# Antibody Fv mutations against a 13 kDa ribonucleoprotein-associated protein

Target, from the Colletotrichum destructivum species complex (possibly one domain of the protein): MSDTLVAQIPQSFHHESQEVPGQSYPEPKPAALSDDLGNELYELLLLAFDQDQAVEGTTKVYEAVSNGEAELVVCAADVVRDFALDHVPALCESHGVLHVFVPSRYVLGQRCGFDYSISAATITSHEDSDLAAAINELKEKLQENQSRM

Starting Fv: VH: EVQLQESGPSLVKPSQTLSLTCSVTGDSVTRLRLSWIRKFPGNKLEYMGYILADGYTEYHPSLKSRISITRDTSKNQYYLQLNSVTTEDTATYYCASLRRDVWGAGTTVTVSS VL: DIVLTQSPATLSVTPGDSVSLSCRASQSVSILLHWYQQKSHESPRLLIKYASQSVSGIPSRFSGSGSGTDFTLSINSVETEDFGMYFCQQSFDLIPTFGGGTKLEIK

The two are predicted to dock like this:
């Protein structure tokens, strides 16, 4: 940030001389979870999938959030140019659903027991699950982690 | 049901390239995670690498400079290529879909001058 | 690499005995630990997945336990068809690793 143009009328017109061809770089994804929190999340996801208390894939996640069924949404930070995935964070915010990022869609897929990579997954609502206490505890840790950012 | 069958040479000279084919039936190579695994003399198993349904490959770090896993969707086959082999590459080579618990019968490859 | 150390290397038993096979990981692999059997002249087959989950078609005398770094495969009342090699395998890393194996043989 050593070179900032501040003498601008509109913010969207900032650098009058600095926007050159070939500078359309992907925007950085939000910071992904630490290894320790990520590993707790992966283990919980695997158990949730085993009990049919999770779904994977951008479409199913979008539907679960829209229907009020999503407890916790997970997105992979290494997915580039996925229009559907890019809308999931905003949908989560509008529905009051906690969402987090993990570093690799390939690790996410493998830790959840799939033959394919996963761009997004969610744990779904279930009142009498053996997982309810673990889900709530992890959500508290994740919320605390996000508050420090 | 998914079935896998290895084919290729049983003898390869040092410094040459080992090339193996796995023929897949019962499902498409584009829907499976497909691996190459080898068993050395002395019963030690090594996971060499895999190709995912979308074509992504990942390789064992010690092999990364000389291994390639590819596929041909029209033939429903996937391949192992291992360059610059030495006698230490002598092993039984398996193709496998581990999540489906499907293994080929294995093919023994000897690297000898 | 995550190293999986299996013990004992060889286990000699009489049919009907109950046995336990150990697999120790060099770092936590959570429950991402699987057990395979390989009999003479056969390819490996999956016995237990995710440390303790049963596999369709596998006799109930096979069971698994553990999480993190210490895992056990138990065979209650070994049968003659159970003799062979047993391997553990972790799927925590993108590239899995196998243990060195335990040979189960007739006494």
């Amino acid at each position: 940030m050593s070179d900032t143009l501040v003498a601008q009328i509109p913010q969207s017109f900032h650098h009058e001389s600095q926007e050159v061809p070939g500078q359309s770089y992907p925007e950085p994804k939000p910071a992904a979870l630490s290894d320790d929190l990520g590993n707790e999340l992966y283990e919980l996801l695997l158990l949730a999938f085993d009990q049919d208390q999770a779904v994977e894939g951008t479409t199913k996640v979008y539907e679960a959030v829209s229907n009020g069924e999503a407890e916790l949404v997970v997105c992979a930070a290494d997915v580039v140019r996925d229009f559907a995935l890019d809308h999931v964070p905003a949908l989560c915010e509008s529905h009051g659903v906690l969402h987090v990022f993990v570093p690799s869609r390939y690790v996410l897929g493998q830790r959840c027991g799939f033959d394919y990579s996963i761009s997004a997954a969610t744990i779904t609502s279930h009142e009498d699950s053996d997982l309810a206490a673990a889900i709530n505890e992890l959500k508290e840790k994740l919320q605390e982690n996000q508050s420090r950012m | 049901e998914v079935q896998l069958q290895e084919s290729g040479p049983s003898l390869v000279k040092p410094s040459q390239t080992l090339s193996l084919t796995c023929s897949v039936t019962g499902d498409s190579v584009t829907r499976l995670r497909l691996s190459w695994i080898r068993k050395f003399p002395g019963n030690k198993l090594e996971y060499m690498g895999y190709i995912l349904a979308d074509g992504y490959t990942e390789y064992h770090p010690s092999l990364k400079s000389r291994i390639s896993i590819t596929r041909d969707t029209s033939k429903n086959q996937y391949y192992l290529q291992l360059n610059s082999v030495t006698t230490e590459d002598t092993a039984t080579y398996y193709c496998a879909s581990l999540r489906r618990d499907v293994w080929g019968a294995g093919t023994t490859v000897t690297v000898s001058s | 690499d995550i190293v999986l150390t299996q013990s004992p290397a060889t286990l000699s038993v009489t049919p009907g005995d109950s046995v336990s096979l150990s697999c120790r990981a060099s770092q936590s692999v959570s429950i991402l630990l699987h057990w395979y059997q390989q009999k003479s002249h056969e390819s490996p087959r999956l016995l237990i997945k995710y440390a303790s989950q049963s596999v369709s078609g596998i006799p109930s005398r096979f069971s698994g336990s553990g999480s993190g770094t210490d895992f056990t495969l138990s065979i209650n009342s070994v049968e003659t068809e159970d003799f062979g090699m047993y391997f553990c395998q972790q799927s925590f890393d993108l590239i899995p690793t196998f243990g060195g194996g335990t040979k189960l043989e007739i006494k």

Numbering is sequential along each chain, with binder residues marked heavy or light. On the target, the site comprises helical N39, Y42, E43, L46, L47, D50, Y106, V107, Q110 and R111, plus loop residues G113, F114, D115 and S117.

The starting Fv is the first baseline, and each mutant is made from and compared with the best design so far. All structures and outcomes come from computational prediction, with nothing measured in a lab.

## Heavy Y50D, light I31R and light D93N

This mutant is predicted to bind far worse. Heavy Y50 in CDR-H2 grazes target Q110, while the aspartate makes no steady contact. In CDR-L1, light position 31 moves from target L46 to L47. Light N93 in CDR-L3 keeps its backbone hydrogen bond to target Q110, but light L94 loses target V107. These modest changes do not single out a cause.

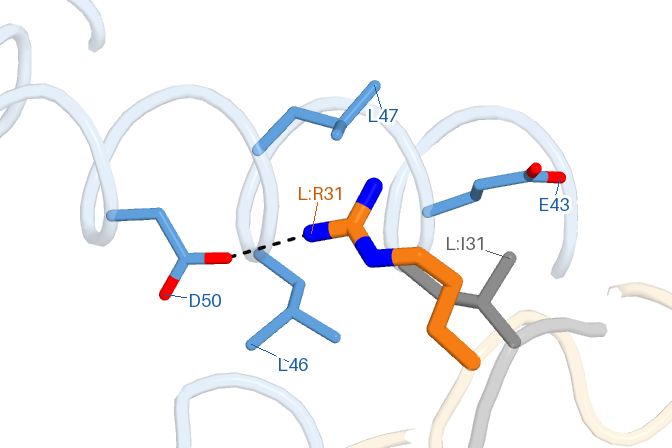
Light I31R near target E43, L46, L47 and D50, with the old side chain gray, the new one orange and the target blue. In every panel, a dashed line is a polar contact in that particular model; the text goes by what most predictions agree on, which may be fewer bonds.

## Heavy R33T and heavy L52D

Predicted affinity falls far below the baseline, and no reliable pose emerges. Heavy R33 in CDR-H1 hydrogen-bonds to target Q110 and packs against D115, while heavy L52 in CDR-H2 lies against target Y106. Threonine may lack the reach, and the pair adds net negative charge near an acidic target residue.

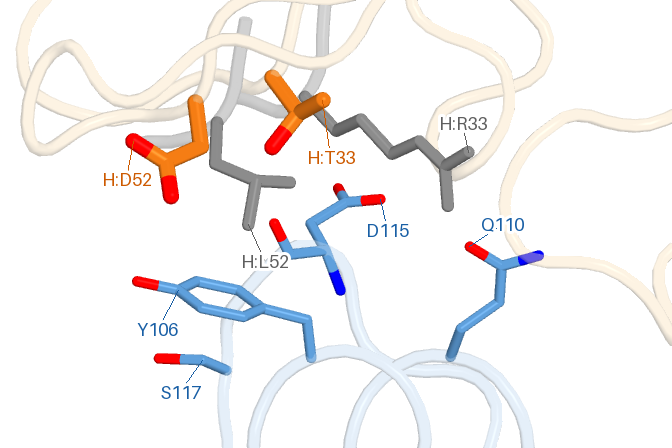
Heavy R33T and L52D overlaid on the baseline pose, with target Y106, Q110, D115 and S117.

## Heavy R33K, heavy R99H and light I31R

Together these mutations improve predicted affinity, and all are carried forward. Heavy K33, still long and positive, keeps arginine's contacts. Heavy H99 in CDR-H3 holds target F114 and D115 but gives up G113, where light Y50 now packs and bonds to the backbone. Light R31 again trades target L46 for L47, light Q53 bonds to target D50, and light F92 leaves target N39.

Credit cannot be divided, but the presence of light I31R here suggests that heavy Y50D or light D93N drives the first mutant's loss.

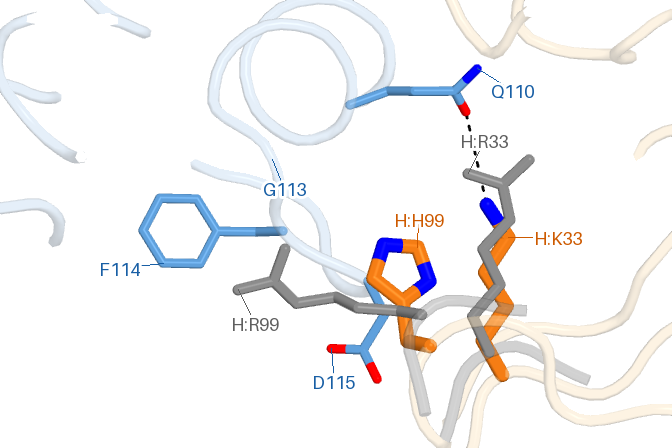
Heavy R99H and R33K with target Q110, G113, F114 and D115.

## Light R31W and light L94P

The interface is predicted to be far weaker, with no dependable pose. In the baseline, light R31 rests on target L47, and light L94 in CDR-L3 covers target Y106, V107 and Q110. Tryptophan removes a positive charge beside an acidic helix, while proline shortens the side chain and constrains the loop. Either could contribute.

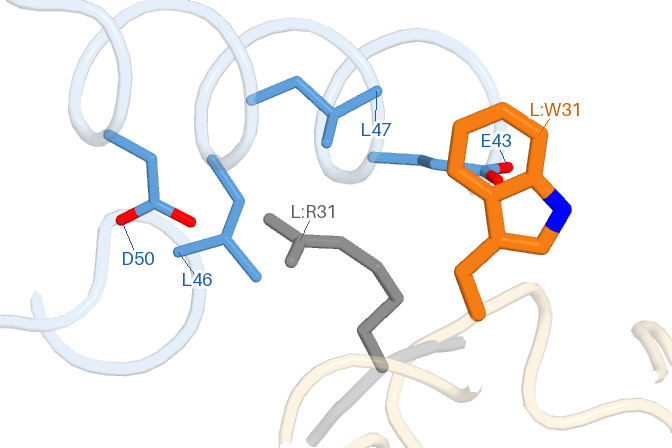
Light R31W with target E43, L46, L47 and D50.

## Light S91V and light L94P

Computed affinity drops sharply, and the placement is uncertain. Light S91 bonds to target Q110 through its backbone, which valine could also do in principle. The repeated loss with proline points tentatively to the missing leucine or an altered CDR-L3 shape.

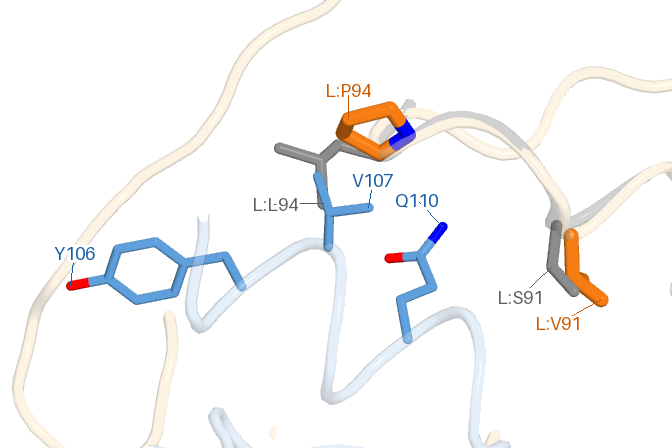
Light L94P and S91V overlaid on the baseline pose, with target Y106, V107 and Q110.

## Heavy L52Q, light L32Q and light L94Y

These mutations greatly weaken predicted affinity and leave the pose unresolved. Three packing leucines go at once: heavy L52 on target Y106, light L32 in CDR-L1 on target L46 and R111, and light L94. The glutamines are more polar, and tyrosine may be too bulky for its spot.

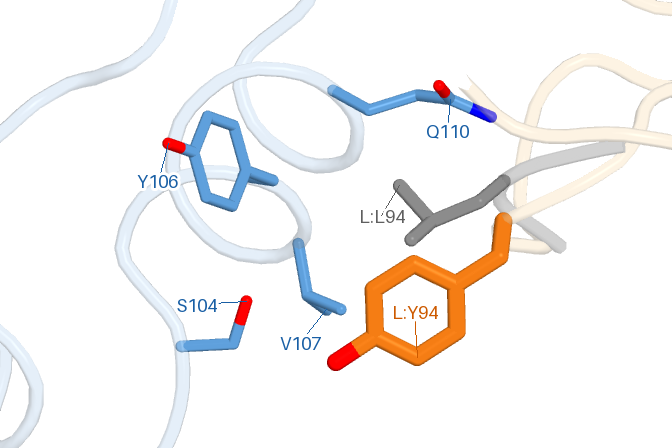
Light L94Y overlaid on the baseline pose, with target S104, Y106, V107 and Q110.

## Light R31E and light L94Q

This mutant is expected to bind far worse and has no trustworthy pose. Glutamate reverses the charge near target E43 and D50, which may repel it. Glutamine puts an amide where leucine offers a nonpolar surface to target Y106 and V107.

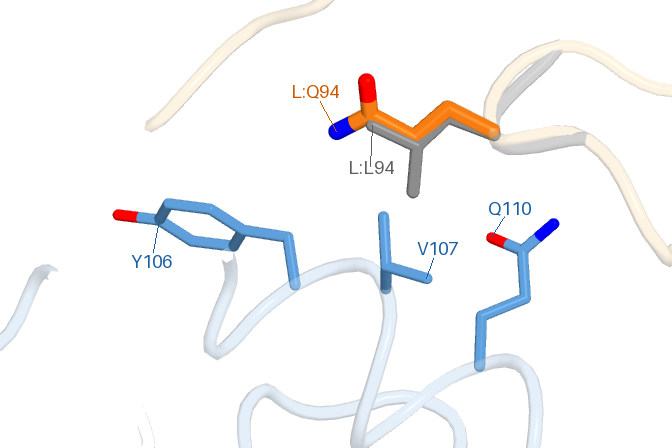
Light L94Q overlaid on the baseline pose, with target Y106, V107 and Q110.

## Heavy L52V and light F92Y

Predicted affinity decreases steeply. Light Y92 in CDR-L3 keeps phenylalanine's packing and backbone bond to target R111 and adds a hydrogen bond to N39. Heavy D54 gains one to target Y106, but the shorter heavy V52 only brushes that ring. Lost packing may matter, since extra hydrogen bonds can merely replace bonds to water.

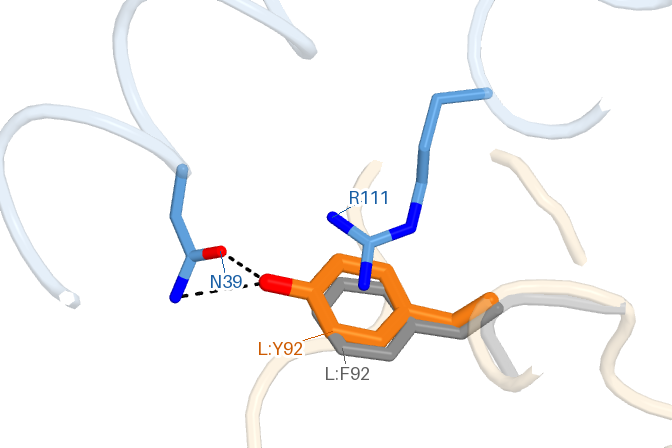
Light F92Y with target N39 and R111.

## Heavy L52T, light F92V and light L94M

The modelled effect is a large loss of affinity, without a credible pose. Threonine and valine shrink the side chains facing target Y106 and R111, respectively. Methionine keeps light position 94 nonpolar but lacks leucine's branched shape.

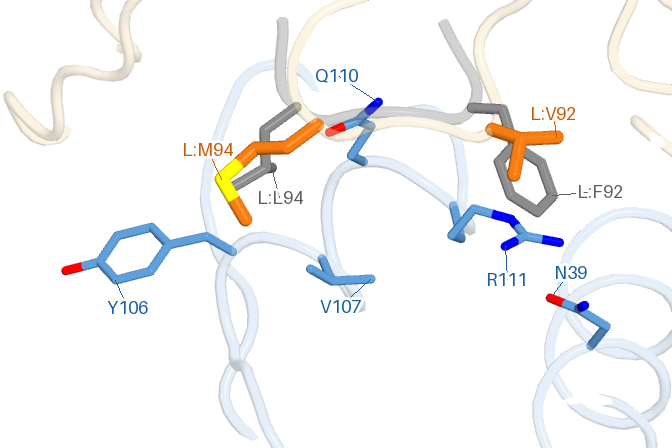
Light L94M and F92V with target N39, Y106, V107, Q110 and R111.

## Heavy Y56H and light S91V

The interface is predicted to bind worse. Histidine at heavy position 56 in CDR-H2 still packs against target Y106, though with a smaller ring. Light V91 keeps the backbone bond to target Q110, while light L94 loses contact with that residue. Valine thus permits a pose here, adding to the suspicion that light L94P is disruptive.

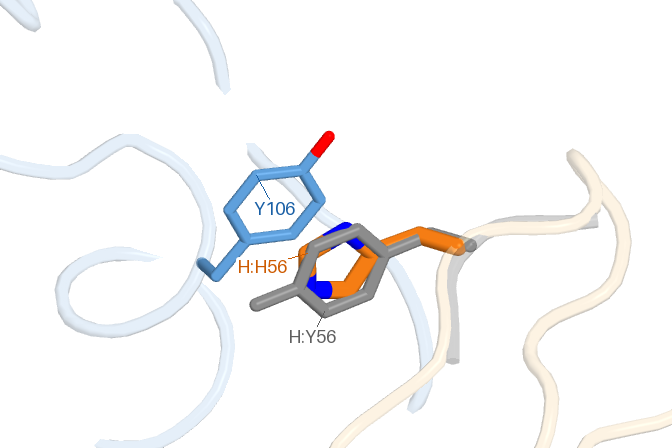
Heavy Y56H with target Y106.

## Heavy K33H and light F92L

Expected affinity is far below the baseline, and the Fv cannot be placed reliably. Histidine is shorter than lysine and mostly neutral, so it may serve target Q110 and D115 poorly. Leucine removes the aromatic face lying against target R111.

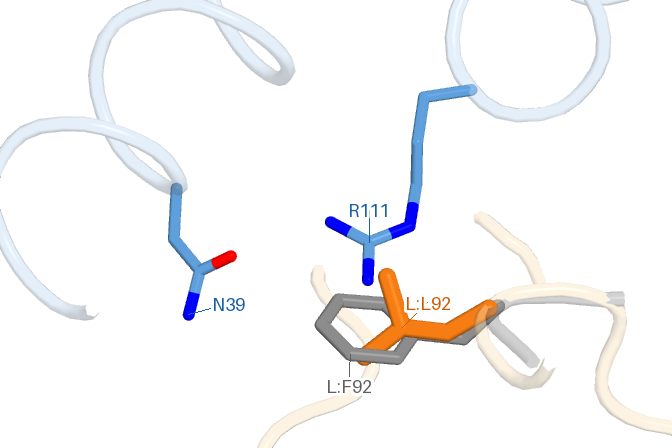
Light F92L overlaid on the baseline pose, with target N39 and R111.

## Light S30D, light F92M and light L94I

This combination sharply weakens predicted affinity, with no convincing pose. Light S30 in CDR-L1 sits at the edge of target E43, so aspartate may bring like charges together. The other mutations preserve nonpolar character but change the shapes presented to target R111, Y106 and V107.

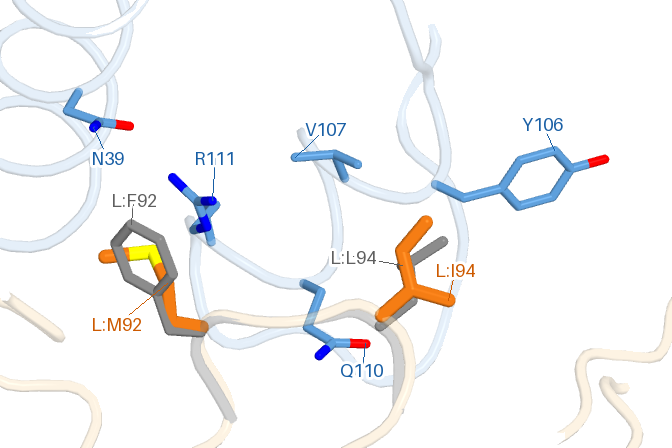
Light F92M and L94I overlaid on the baseline pose, with target N39, Y106, V107, Q110 and R111.

## Heavy Y56H, light S30A and light L94F

Binding is predicted to be far worse, and the pose is uncertain. Alanine removes a hydroxyl near target E43, and phenylalanine may crowd target Y106 and V107. Heavy Y56H appears earlier with a milder loss, which hints that the light mutations add to the damage.

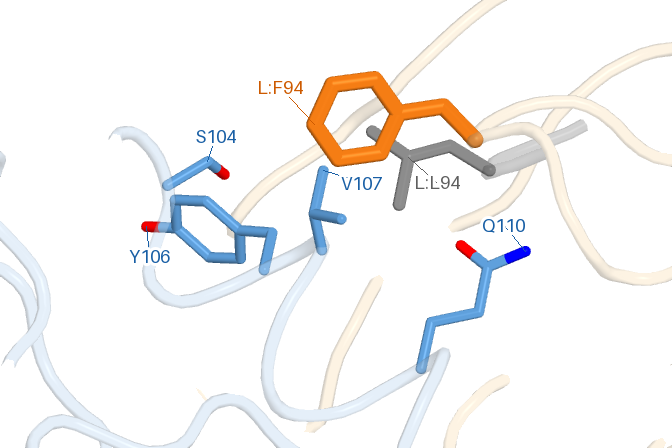
Light L94F with target S104, Y106, V107 and Q110.

## Heavy L52D and light F92L

Computed affinity decreases, and the pose shifts. Light L92 keeps both the packing and the backbone bond to target R111. Heavy D52 only skims target Y106, D115 and S117. New backbone-mediated bonds link heavy K33 and A53 to target D115, and heavy D54 to target S117. However, light L32 loses target L46, and light Y50 loses G113.

Both mutations fare worse in their earlier pairings with changes at heavy position 33, suggesting that its long, positive side chain matters.

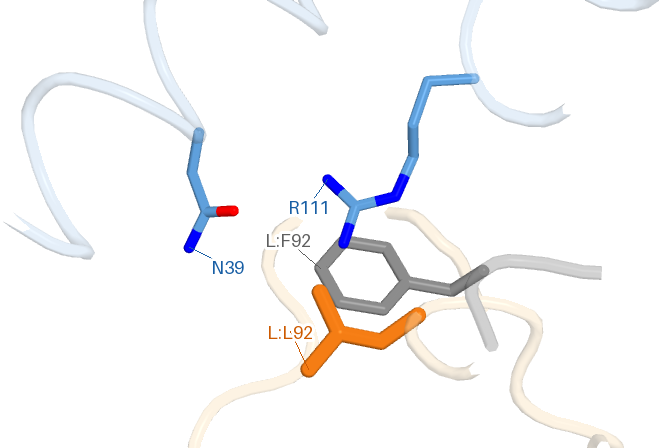
Light F92L with target N39 and R111.

## Heavy H99R and light L94I

The pair greatly weakens predicted affinity and moves the pose. Heavy R99 regains target G113 and forms a salt bridge with D115, but leaves F114. Light I94 keeps only target V107, and heavy K33 loses its bond to target Q110. Isoleucine branches closer to the backbone than leucine and may fit poorly, although arginine could share the blame.

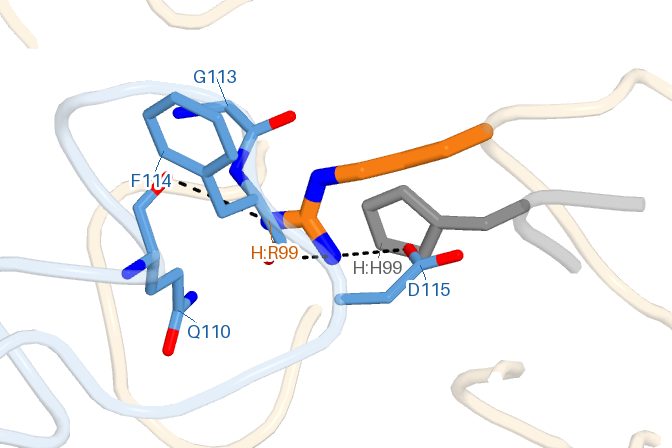
Heavy H99R with target Q110, G113, F114 and D115.

## Heavy H99Y and light L32Y

This mutant is predicted to bind better, and both mutations join the baseline. Heavy Y99 keeps target F114 and D115 while adding packing on G113 and a bond to its backbone. Light Y32 keeps leucine's contacts with target L46 and R111 and hydrogen-bonds to the backbones of target Y42 and R111. Each tyrosine adds polar bonding without sacrificing packing, a plausible reason for the gain, though neither is tested alone.

Light S30 now bonds to target E43, and light F92 regains target N39. Light Y50 releases target G113, and light Q53 loses its bond to target D50.

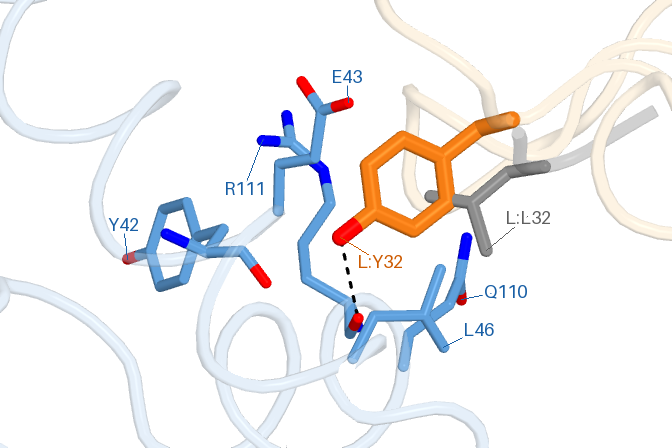
Light L32Y with target Y42, E43, L46, Q110 and R111.

## Light R31W and light D93Y

Predicted affinity falls below the baseline. Light R31 now packs against target E43, L46 and L47 and forms a salt bridge with E43. Tryptophan still touches target E43 and L47 but loses L46 and the charge pairing. Light Y93 preserves the backbone bond to target Q110, making position 31 the likelier cause.

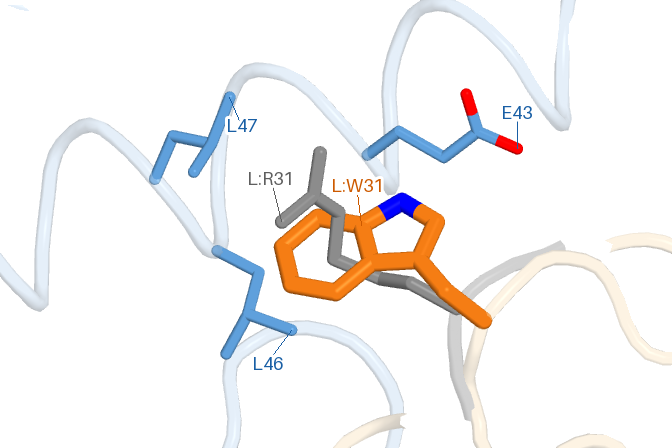
Light R31W with target E43, L46 and L47.

## The final design

The best design carries heavy R33K and R99Y with light I31R and L32Y. Its modelled interface is confident, and it is predicted to bind far better than the starting Fv.

Final Fv: VH: EVQLQESGPSLVKPSQTLSLTCSVTGDSVTRLKLSWIRKFPGNKLEYMGYILADGYTEYHPSLKSRISITRDTSKNQYYLQLNSVTTEDTATYYCASLYRDVWGAGTTVTVSS VL: DIVLTQSPATLSVTPGDSVSLSCRASQSVSRYLHWYQQKSHESPRLLIKYASQSVSGIPSRFSGSGSGTDFTLSINSVETEDFGMYFCQQSFDLIPTFGGGTKLEIK

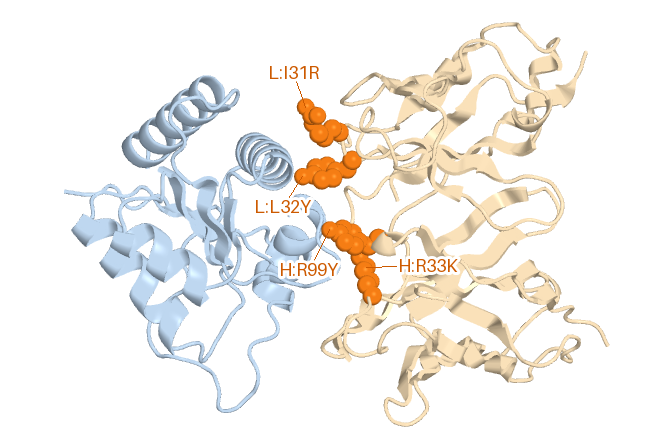
The final complex, with the target pale blue, the binder pale orange and side chains that differ from the start as orange spheres.

## What the predictions favor

Because every mutant combines mutations, these preferences are inferences. Around target Y106 and V107, the predictions favor leucine at light 94 and heavy 52, with tyrosine at heavy 56. Every mutant replacing either leucine fares worse, even with similar nonpolar side chains.

Target Q110 and D115 suit a long, positive residue at heavy 33, and the loop from target G113 to D115 suits tyrosine at heavy 99. Target R111 favors aromatic neighbors: phenylalanine at light 92 and tyrosine at light 32, which also reaches the target backbone. Light 91 through 93 bond to the target through their own backbones, so the shape of CDR-L3 is worth preserving.

Along target E43, L46 and L47, the predictions favor serine at light 30 and arginine at light 31, whose long side chain offers both packing and charge. They argue against acidic residues at those two positions, shorter side chains at heavy 33, and trading established packing for an extra hydrogen bond or salt bridge.